Client: What is the target, and where does the binder sit on it?

Consultant: The target is N-(5'-phosphoribosyl)anthranilate isomerase from Pseudooctadecabacter, an enzyme of tryptophan biosynthesis; the chain used here may be only one domain of it. The site combines helix residues R25, A27, E28, T29, R55 and R56 with loop residues G30, N57, F58, C71, D72, P73, G74, P75 and R77. So it offers greasy patches, a cluster of arginines and two acids, E28 and D72.

Client: These are the chains I start from, the second being a nanobody, numbered sequentially.

Target: MTYQITAPRTRVHGNMWLHQIFQCRAAETGGIIKRQLHDVEKEVGLGVLIHEVKRRNFRLLRTNAHVIIICDPGPIRVLV

Starting binder: EVQLVESGGGLVQAGGSLRLSCVASGIIVSKYLMAWYRQPPGNERDWVATIRPSGTDYADSVKGRFTVSRDNAKNTLYLQMNSLEPEDTATYYCWDLKDNIWGQGTLVTVSS

The two are predicted to dock like this:
């Protein structure tokens, strides 16, 4: 009898979730990635996200509800 | 496997010019964000210039003096450096954002 391993989970968690959020055009061309802070805390914790963003040479901003990952290397300027 | 090889560095007098090259393999430079950084002796690596499909950007310290460009047929990035100053002395690196790969660097020394 052969076990049938069907499609992988349709939802990823933990470190897989973390790496999947960077598998996008924004992370390749200097765009912006926005995620819910709650999801970050649930899946990996903010500390882990900070480390991964630094490792990729990106920058990280947060609000009360979101994290914002800046994949473009130049300076960030706050205008208001 | 992505590889970046910088060349074109050397000794130049202040006010002079140099053109650096970064030959890439394993990535199509026109499709992704590429950047130039520099590391002055005894200091951290600083961002210099970015080129991406949507355009280019420069550090304030080099605006008007440096120009980043690419030759897609040769899969090569260039950094044209004009009006060089002693403060531009550094090892210059190209960087591939997508793969987070650095070249080995090319040394530029600007004498007064």

Consultant: In the starting model, binder W95 packs on target N57, L97 on E28 and F58, and W47 on P73, G74 and P75. Binder R52 forms a salt bridge with target D72, and D60 another with R77. No laboratory affinities back any of the binding labels we discuss; structures and outcomes alike are computed predictions.

Client: Trial 1 combines L33M in CDR1 with W95Q and K98L in CDR3. Is predicted binding preserved?

Consultant: No, it's predicted to be greatly reduced, so the incumbent stays. There, L33 makes a backbone hydrogen bond with target E28 and packs on T29, D72 and P73; W95 packs on N57 and K98 on E28. The variant yields no pose the model trusts. Losing the broad aromatic surface of W95 may contribute, but three mutations came together.

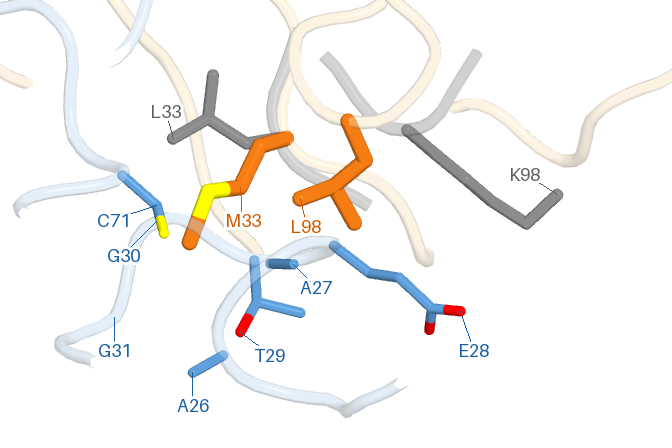
L33M and K98L, laid onto the earlier design's pose, near target E28, T29 and C71, with the old side chains gray, the new ones orange and the target blue. Each close-up shows one of several predicted models, with close polar atoms joined by dashes; the description keeps to bonds found in a majority of the models.

Client: Trial 2 makes a single mutation, W95E. Say whether it raises predicted binding.

Consultant: It doesn't; it lowers it by a large predicted margin, and the incumbent stays. W95 packs on target N57, whereas E95 leaves the model without a reliable placement. Here the loss belongs to one substitution. A likely reason is that a smaller, charged side chain cannot replace the tryptophan's aromatic surface.

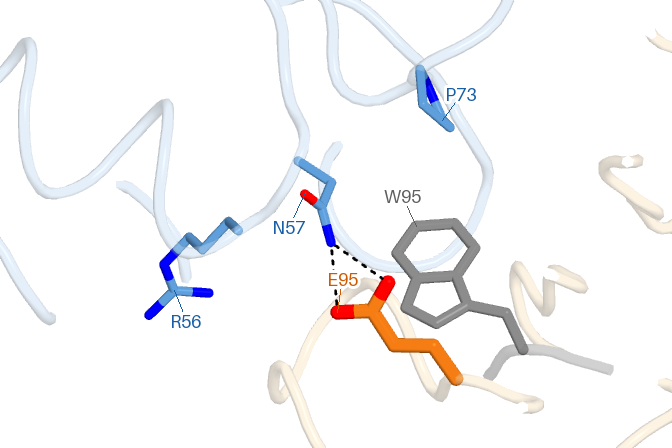
W95E beside target R56, N57 and P73.

Client: Trial 3 joins T50I in CDR2 to L97W and N100F in CDR3. Any predicted binding benefit?

Consultant: None. It's a large predicted liability, and we keep the incumbent. Before the change, T50 packs on target P73, L97 on E28 and F58, and N100's side chain hydrogen-bonds to the backbone of R55. Afterwards, no dependable interface emerges. The added bulk in CDR3 may fit poorly, though the trial can't say which mutation matters most.

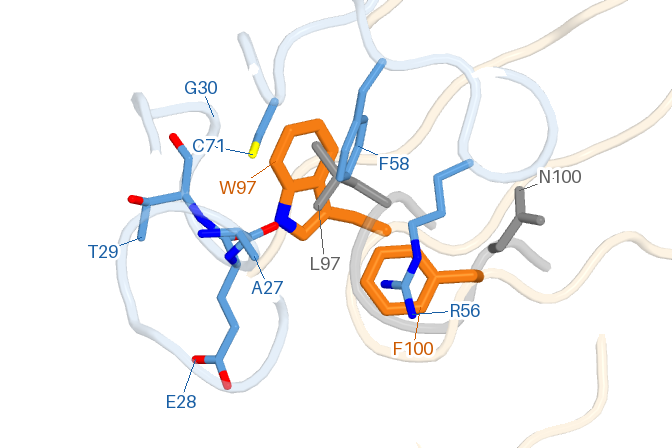
L97W and N100F near target E28, R56 and F58.

Client: Trial 4 is R52H/P53T in CDR2 with L97Y in CDR3. I need a binder predicted to be at least as good as the incumbent. Does this clear the bar?

Consultant: No, it falls far short in the prediction, so nothing is carried forward. The incumbent's R52 pairs with target D72, P53 is only marginally in touch with R25, and L97 packs on E28 and F58. The model can't place the variant with confidence. Histidine is usually less positively charged than arginine, so a weaker partnership with D72 is a plausible factor.

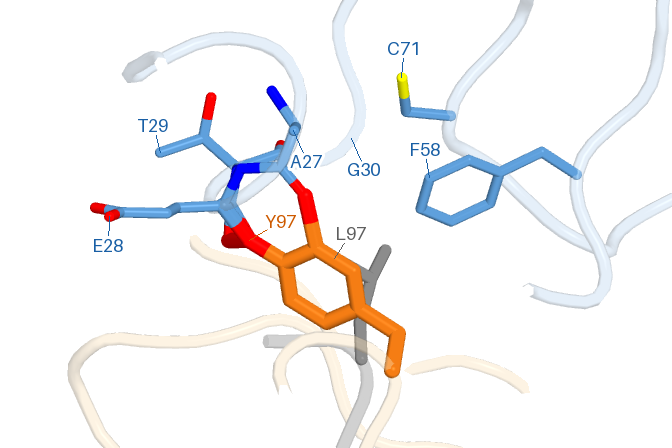
L97Y near target A27, E28 and F58.

Client: Trial 5 changes CDR1 alone, with Y32R. Is predicted binding preserved?

Consultant: Preserved and plainly improved, by prediction. Y32R becomes part of the incumbent. Oddly, Y32 packs on target E28, while R32 has no lasting contact. Backbone hydrogen bonds from K31 to R25 and from L33 to E28 disappear, as does L33's packing on T29; framework W102 gains packing on N57. The contacts don't explain the gain.

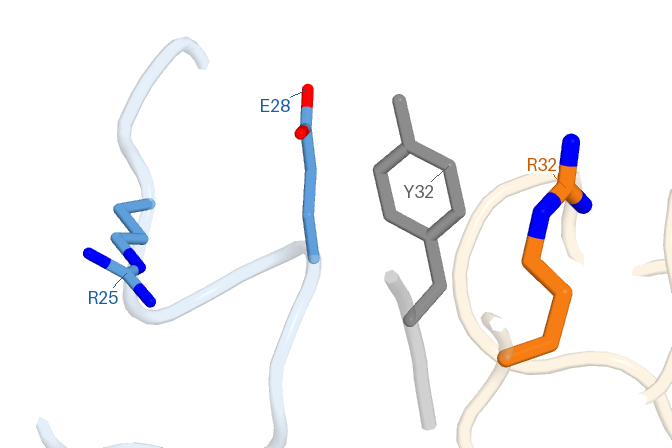
Y32R beside target R25 and E28.

Client: Trial 6 starts from that design and adds L33T, W95S and N100W. Say whether this raises predicted binding.

Consultant: It doesn't; predicted binding falls heavily, and the incumbent remains. In it, L33 packs on target P73, W95 on N57 and P73, and N100 on R56 while its side chain hydrogen-bonds to the backbone of R55. The variant has no trustworthy pose. Serine offers far less surface than W95, a probable contributor, but the effects aren't separated.

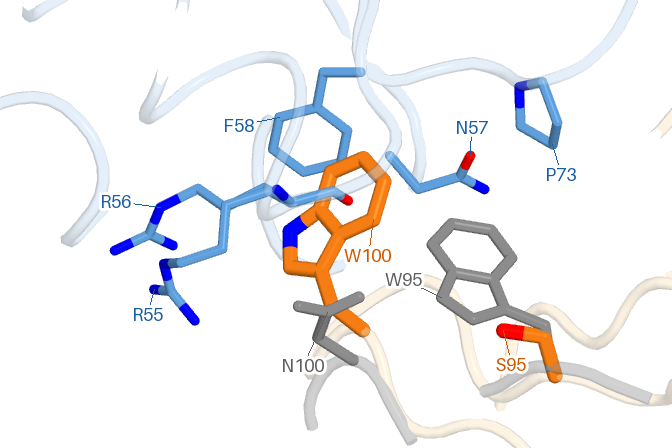
W95S and N100W, laid onto the earlier design's pose, near target R55, R56 and N57.

Client: Trial 7 combines S30N in CDR1 with L97F and N100L in CDR3. Any predicted binding benefit?

Consultant: Yes, a plain predicted benefit, so all three are carried forward. Residue 30 touches nothing steadily before or after. L97 packs on target E28 and F58; F97 packs on N57, F58 and P73. N100 gives up its hydrogen bond to R55's backbone, but L100 keeps packing on R56. L33 now packs on E28, T29 and G30 instead of P73, while Y37's hydrogen bond to N57 and T50's packing on P73 are lost. The aromatic ring at 97 may help by covering more greasy surface, though the credit is shared.

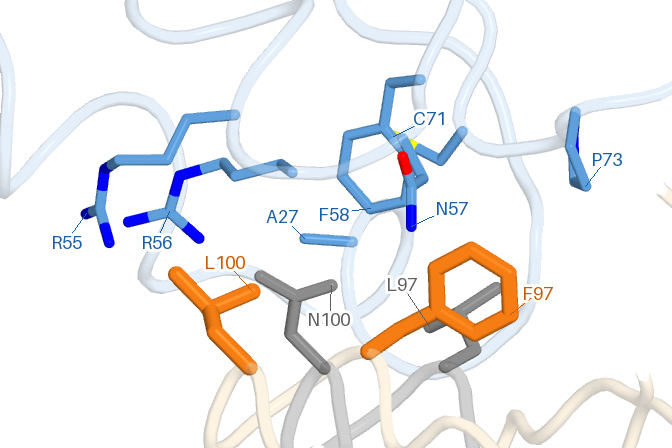
L97F and N100L near target R56, N57, F58 and P73.

Client: Trial 8 makes R32K and M34A in CDR1, plus D99H in CDR3. Does it at least match the incumbent in the prediction?

Consultant: Yes, and it plainly surpasses it by prediction; these mutations join the incumbent. R32 has no steady contact, whereas K32 packs on target E28 and T29, despite sitting near the like-charged R25. Positions 34 and 99 stay out of steady contact. N30's side chain now hydrogen-bonds to E28's backbone. In exchange, L33 loses packing on E28, F97 loses N57, and K98 loses a salt bridge with E28. Lysine's new packing may help, but the three mutations aren't separated.

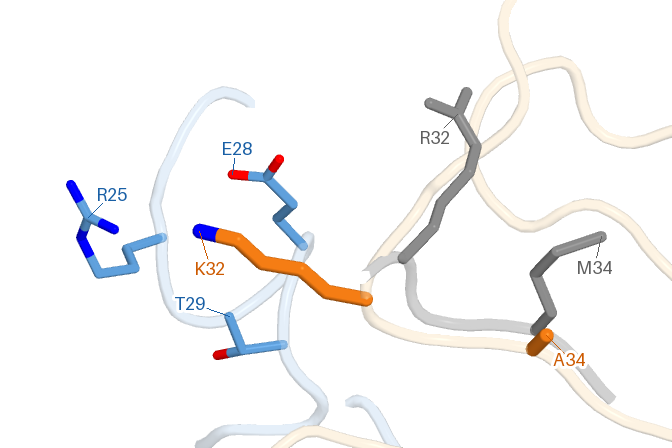
R32K and M34A near target R25, E28 and T29.

Client: Trial 9 is L33P in CDR1 with T50S and D57H in CDR2. Is predicted binding preserved?

Consultant: No, it's strongly reduced in the prediction, and the incumbent stays. L33 packs on target T29 and G30; P33 packs on E28 instead. T50 is at the edge of contact with D72 and P73, and S50 only with P73. D57H removes a negative charge close to D72, yet that apparent relief doesn't rescue the design. N30 loses its hydrogen bond and K32 its packing on E28. Proline's rigidity may disturb CDR1, but this is a combined result.

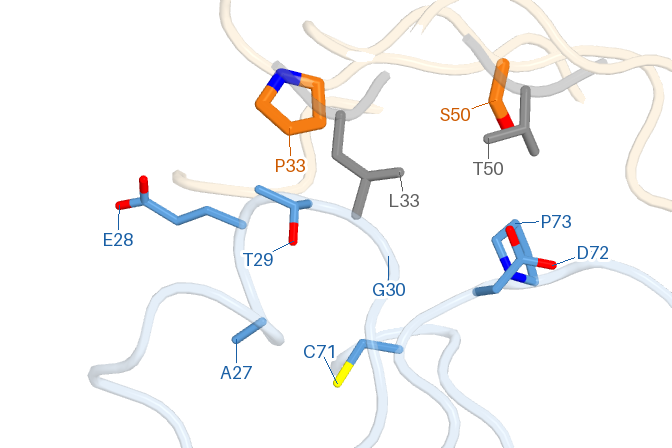
L33P and T50S near target E28, T29, D72 and P73.

Client: Trial 10 tests W95Q alone. Say whether it raises predicted binding.

Consultant: It doesn't; it lowers it sharply in the prediction, leaving the incumbent in place. W95 packs on target R56 and N57. Q95 forms a hydrogen bond to N57 but no longer packs on either. L33 gains packing on F58, while K32 loses E28. With only one mutation, the comparison is clean: the new polar contact doesn't compensate, probably because glutamine lacks tryptophan's large aromatic surface.

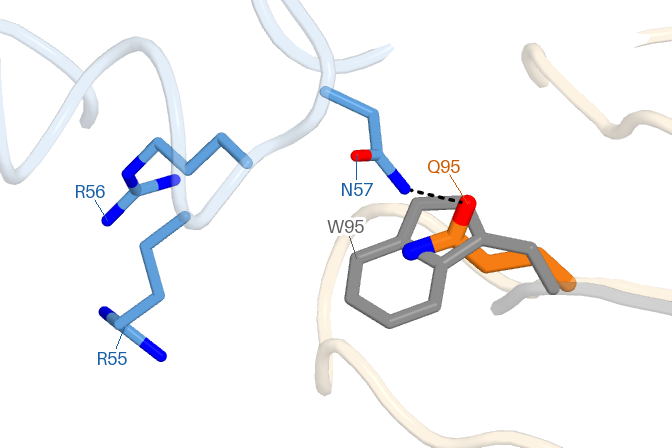
W95Q beside target R55, R56 and N57.

Client: Trial 11 brings together T50G in CDR2 and F97G/L100I in CDR3. Any predicted binding benefit?

Consultant: None. It's a severe predicted liability, so the incumbent is kept. F97 packs on target F58 and P73, but G97 touches nothing steadily. L100 packs on R56; I100 only grazes R55. T50's marginal contacts vanish too. The whole pose moves: L33 reaches E28, D72 and P73, but N30 and K32 lose contacts. Glycine has no side chain to fill the space of F97, a likely part of the problem.

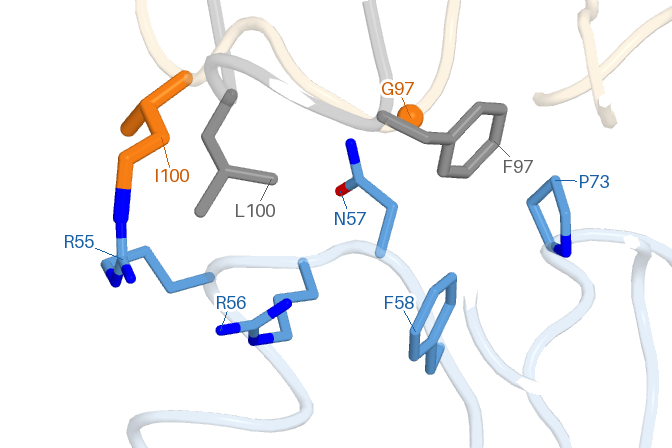
F97G and L100I near target R56, N57, F58 and P73.

Client: Trial 12 changes CDR1 only, with N30D/K31T/A34M. Does it at least match the incumbent in the prediction?

Consultant: Yes, it matches it, with predicted binding about the same. It isn't carried forward, so the incumbent is unchanged. N30's side-chain hydrogen bond to target E28's backbone disappears in D30, and K32 loses its contacts with E28 and T29. F97 regains packing on N57. Positions 31 and 34 lack steady contacts either way. The F97 gain may offset the losses, but the contacts don't settle it.

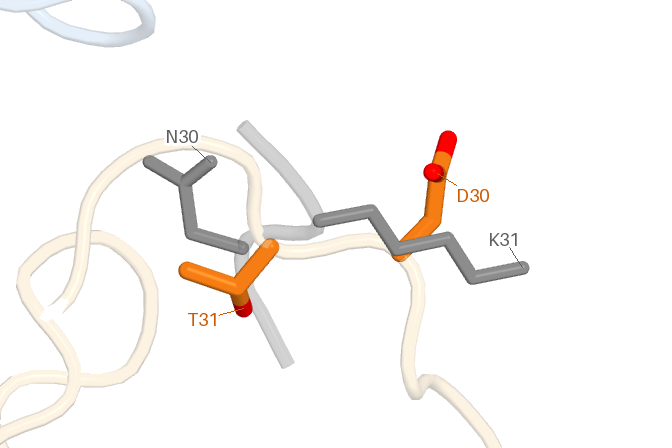
N30D and K31T, with the old binder laid onto the new pose and no target residue close enough to be drawn.

Client: Trial 13 pairs K32H/L33Q in CDR1 with L100A in CDR3. Is predicted binding preserved?

Consultant: No, it's predicted to be far weaker, and we retain the incumbent. That design has K32 packing on target E28 and T29, L33 on T29 and G30, and L100 on R56. The variant doesn't settle into a convincing pose. Alanine is much smaller than leucine, so lost packing at 100 may contribute, but the three effects can't be divided.

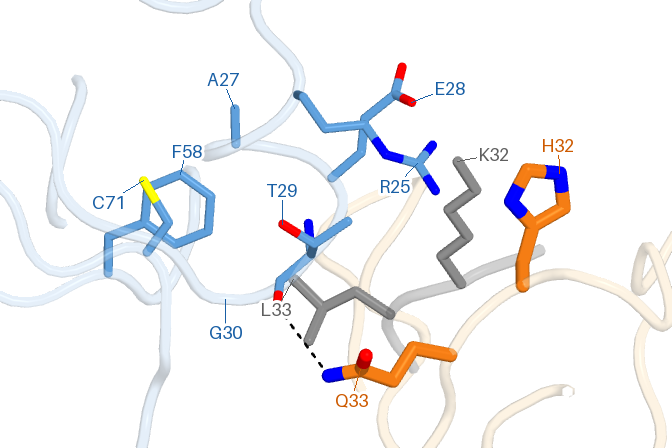
K32H and L33Q near target R25, E28, T29 and G30.

Client: Trial 14 is N30K/A35I in CDR1 with W95S in CDR3. Say whether it raises predicted binding.

Consultant: It doesn't; it produces a large predicted loss, and the incumbent holds. N30's side chain hydrogen-bonds to target E28's backbone, A35 sits at the margin of P73, and W95 packs on R56 and N57. None of these contacts can be traced in the variant, because its modelled placement is unreliable. Shrinking W95 to serine is a reasonable suspect, not an isolated cause.

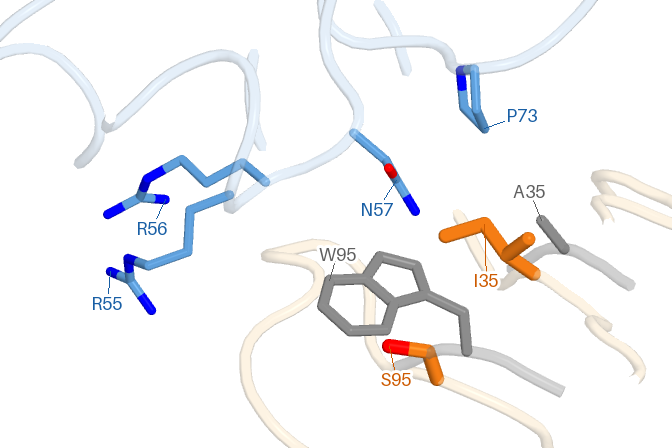
A35I and W95S near target R55, R56, N57 and P73.

Client: Trial 15 combines T50I in CDR2 with W95R and F97V in CDR3. Any predicted binding benefit?

Consultant: None. It's a major predicted liability, and the incumbent stands. I50 packs on target P73, more firmly than T50. R95's side chain hydrogen-bonds to R55's backbone, but W95's packing on R56 and N57 is gone. V97 packs on E28 rather than on F58 and P73. L33 gains contacts with E28, D72 and P73, while N30 and K32 lose theirs. Putting a positive charge among the target's arginines may hurt, though the mutations are confounded.

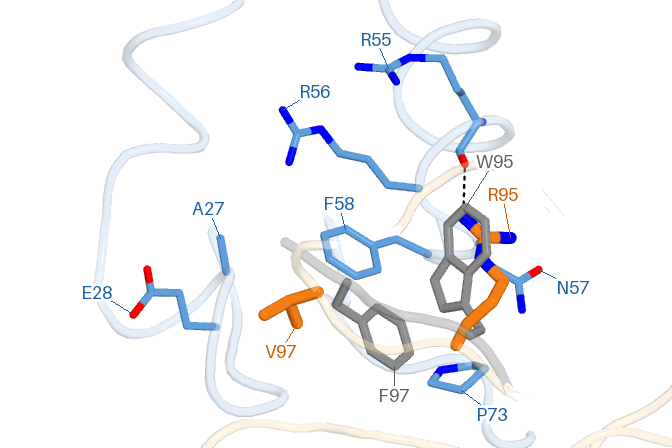
W95R and F97V near target E28, R55, R56, N57 and F58.

Client: Trial 16 uses N30Y in CDR1, R52H in CDR2 and F97I in CDR3. Does it at least match the incumbent in the prediction?

Consultant: No, it falls well short in the prediction, so the incumbent remains. Y30 lacks N30's hydrogen bond to target E28's backbone, and H52 lacks R52's salt bridge with D72. I97 still packs on F58 and adds A27 and E28, but leaves P73. L33 gains P73 and loses G30; K32 and P53 both lose T29. The missing charge pairing with D72 is a plausible reason, shared with the other changes.

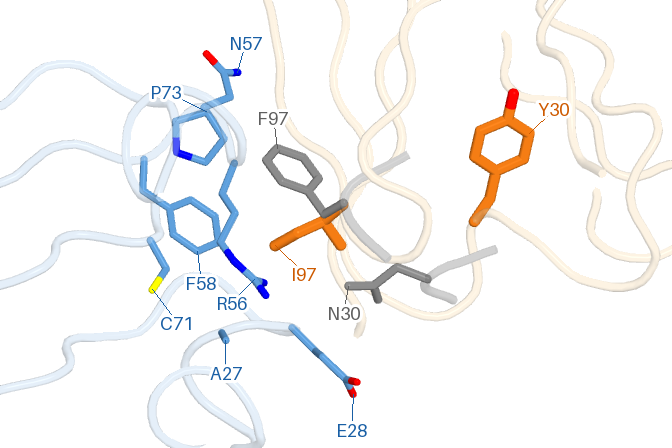
N30Y and F97I near target A27, E28, F58 and P73.

Client: Trial 17 combines L33H in CDR1 with T50M/P53L in CDR2. Is predicted binding preserved?

Consultant: No, it's heavily reduced in the prediction, and the incumbent is retained. H33 keeps L33's packing on target T29 and G30 and adds D72. M50 packs on D72 and P73, where T50 has only marginal contact. L53, however, loses P53's packing on T29, and K32 loses E28. The binder also shifts its pose. More contact at 33 and 50 doesn't bring better predicted binding, and the contact list doesn't fully explain why.

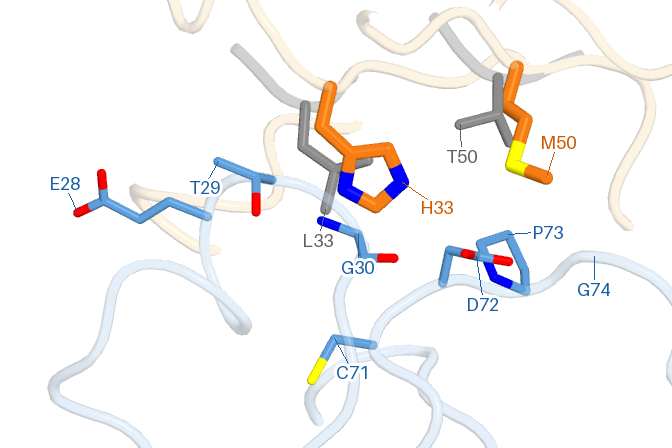
L33H and T50M near target T29, G30, D72 and P73.

Client: Trial 18 is L33A in CDR1 with F97L/L100K in CDR3. Say whether it raises predicted binding.

Consultant: It doesn't; predicted binding drops by a large margin, and the incumbent stays. L33 packs on target T29 and G30, F97 on F58 and P73, and L100 on R56. The model finds no stable answer for the variant. K100 would bring positive charge towards R56, so repulsion may contribute alongside the lost bulk at 33.

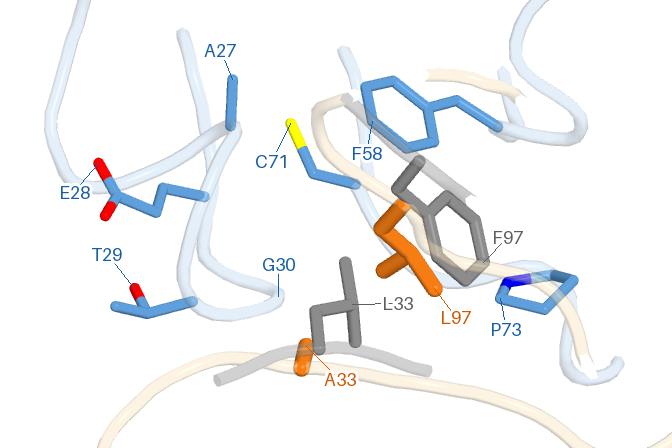
L33A and F97L near target E28, T29, F58 and P73.

Client: Trial 19 combines K32F/L33T in CDR1 with F97W in CDR3. Any predicted binding benefit?

Consultant: None. It's a substantial predicted liability, so the incumbent is unchanged. F32 loses K32's packing on target E28 and T29. T33 swaps L33's packing on T29 and G30 for a side-chain hydrogen bond to E28's backbone. W97 keeps F58 and P73 and adds D72. N30's hydrogen bond and P53's packing on T29 also vanish. Lost greasy packing at 33 may outweigh the extra contact at 97, but the trial doesn't isolate either.

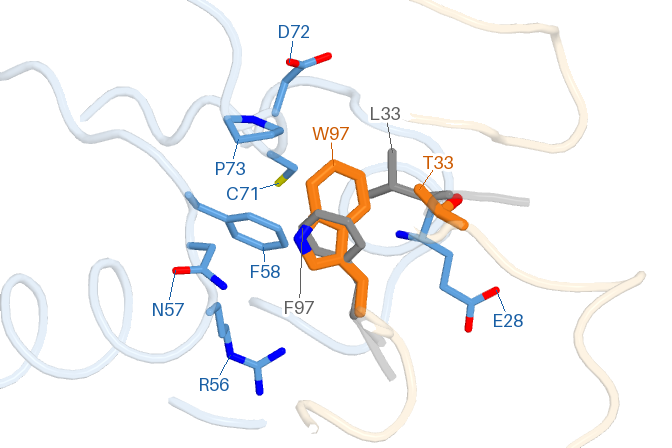
L33T and F97W near target E28, F58, D72 and P73.

Client: Which design finishes as the overall best?

Consultant: The incumbent formed in trial 8. It carries S30N, Y32K, M34A, L97F, D99H and N100L relative to the start, and its predicted binding is far better.

Final binder: EVQLVESGGGLVQAGGSLRLSCVASGIIVNKKLAAWYRQPPGNERDWVATIRPSGTDYADSVKGRFTVSRDNAKNTLYLQMNSLEPEDTATYYCWDFKHLIWGQGTLVTVSS

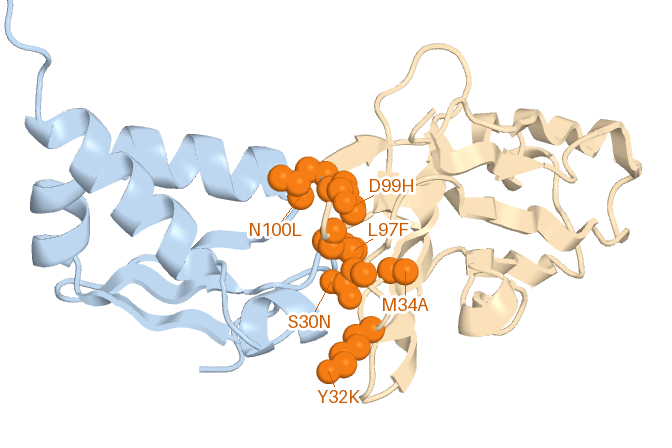
The whole final complex, with the target pale blue, the binder pale orange and the side chains that differ from the start shown as orange spheres.

Client: So what does this target want from a binder?

Consultant: The predictions most clearly favor tryptophan at 95, against target R56 and N57. Glutamate and glutamine each fail there as single mutations, and every combination that removes W95 fares far worse. Avoid giving up that aromatic surface for a small, polar or charged side chain.

At 97, phenylalanine against F58 and P73 looks best, but all evidence comes from combinations. At 100, leucine packing on R56 is favored with the same caution; the larger aromatics, smaller alanine, branched isoleucine and charged lysine all appear in losing sets.

In CDR1, keep leucine at 33: every set replacing it loses heavily, though none tests it alone. At 32, arginine beats tyrosine in a clean comparison, and lysine appears in a further improved set. Asparagine at 30 is useful but not clearly essential, since a set containing aspartate holds level.

In CDR2, retain R52 to pair with D72; both sets with histidine there fare badly. Keep T50 and P53 for now, as no set changing them succeeds. D57 sits uncomfortably near D72, but the one set replacing it also changes L33 and T50, so its own effect is unknown. Framework W47, packing on P73, G74 and P75, and D60, paired with R77, also support the modelled interface, though neither is tested.

Above all, don't simply count contacts: several variants gain some and still lose predicted binding.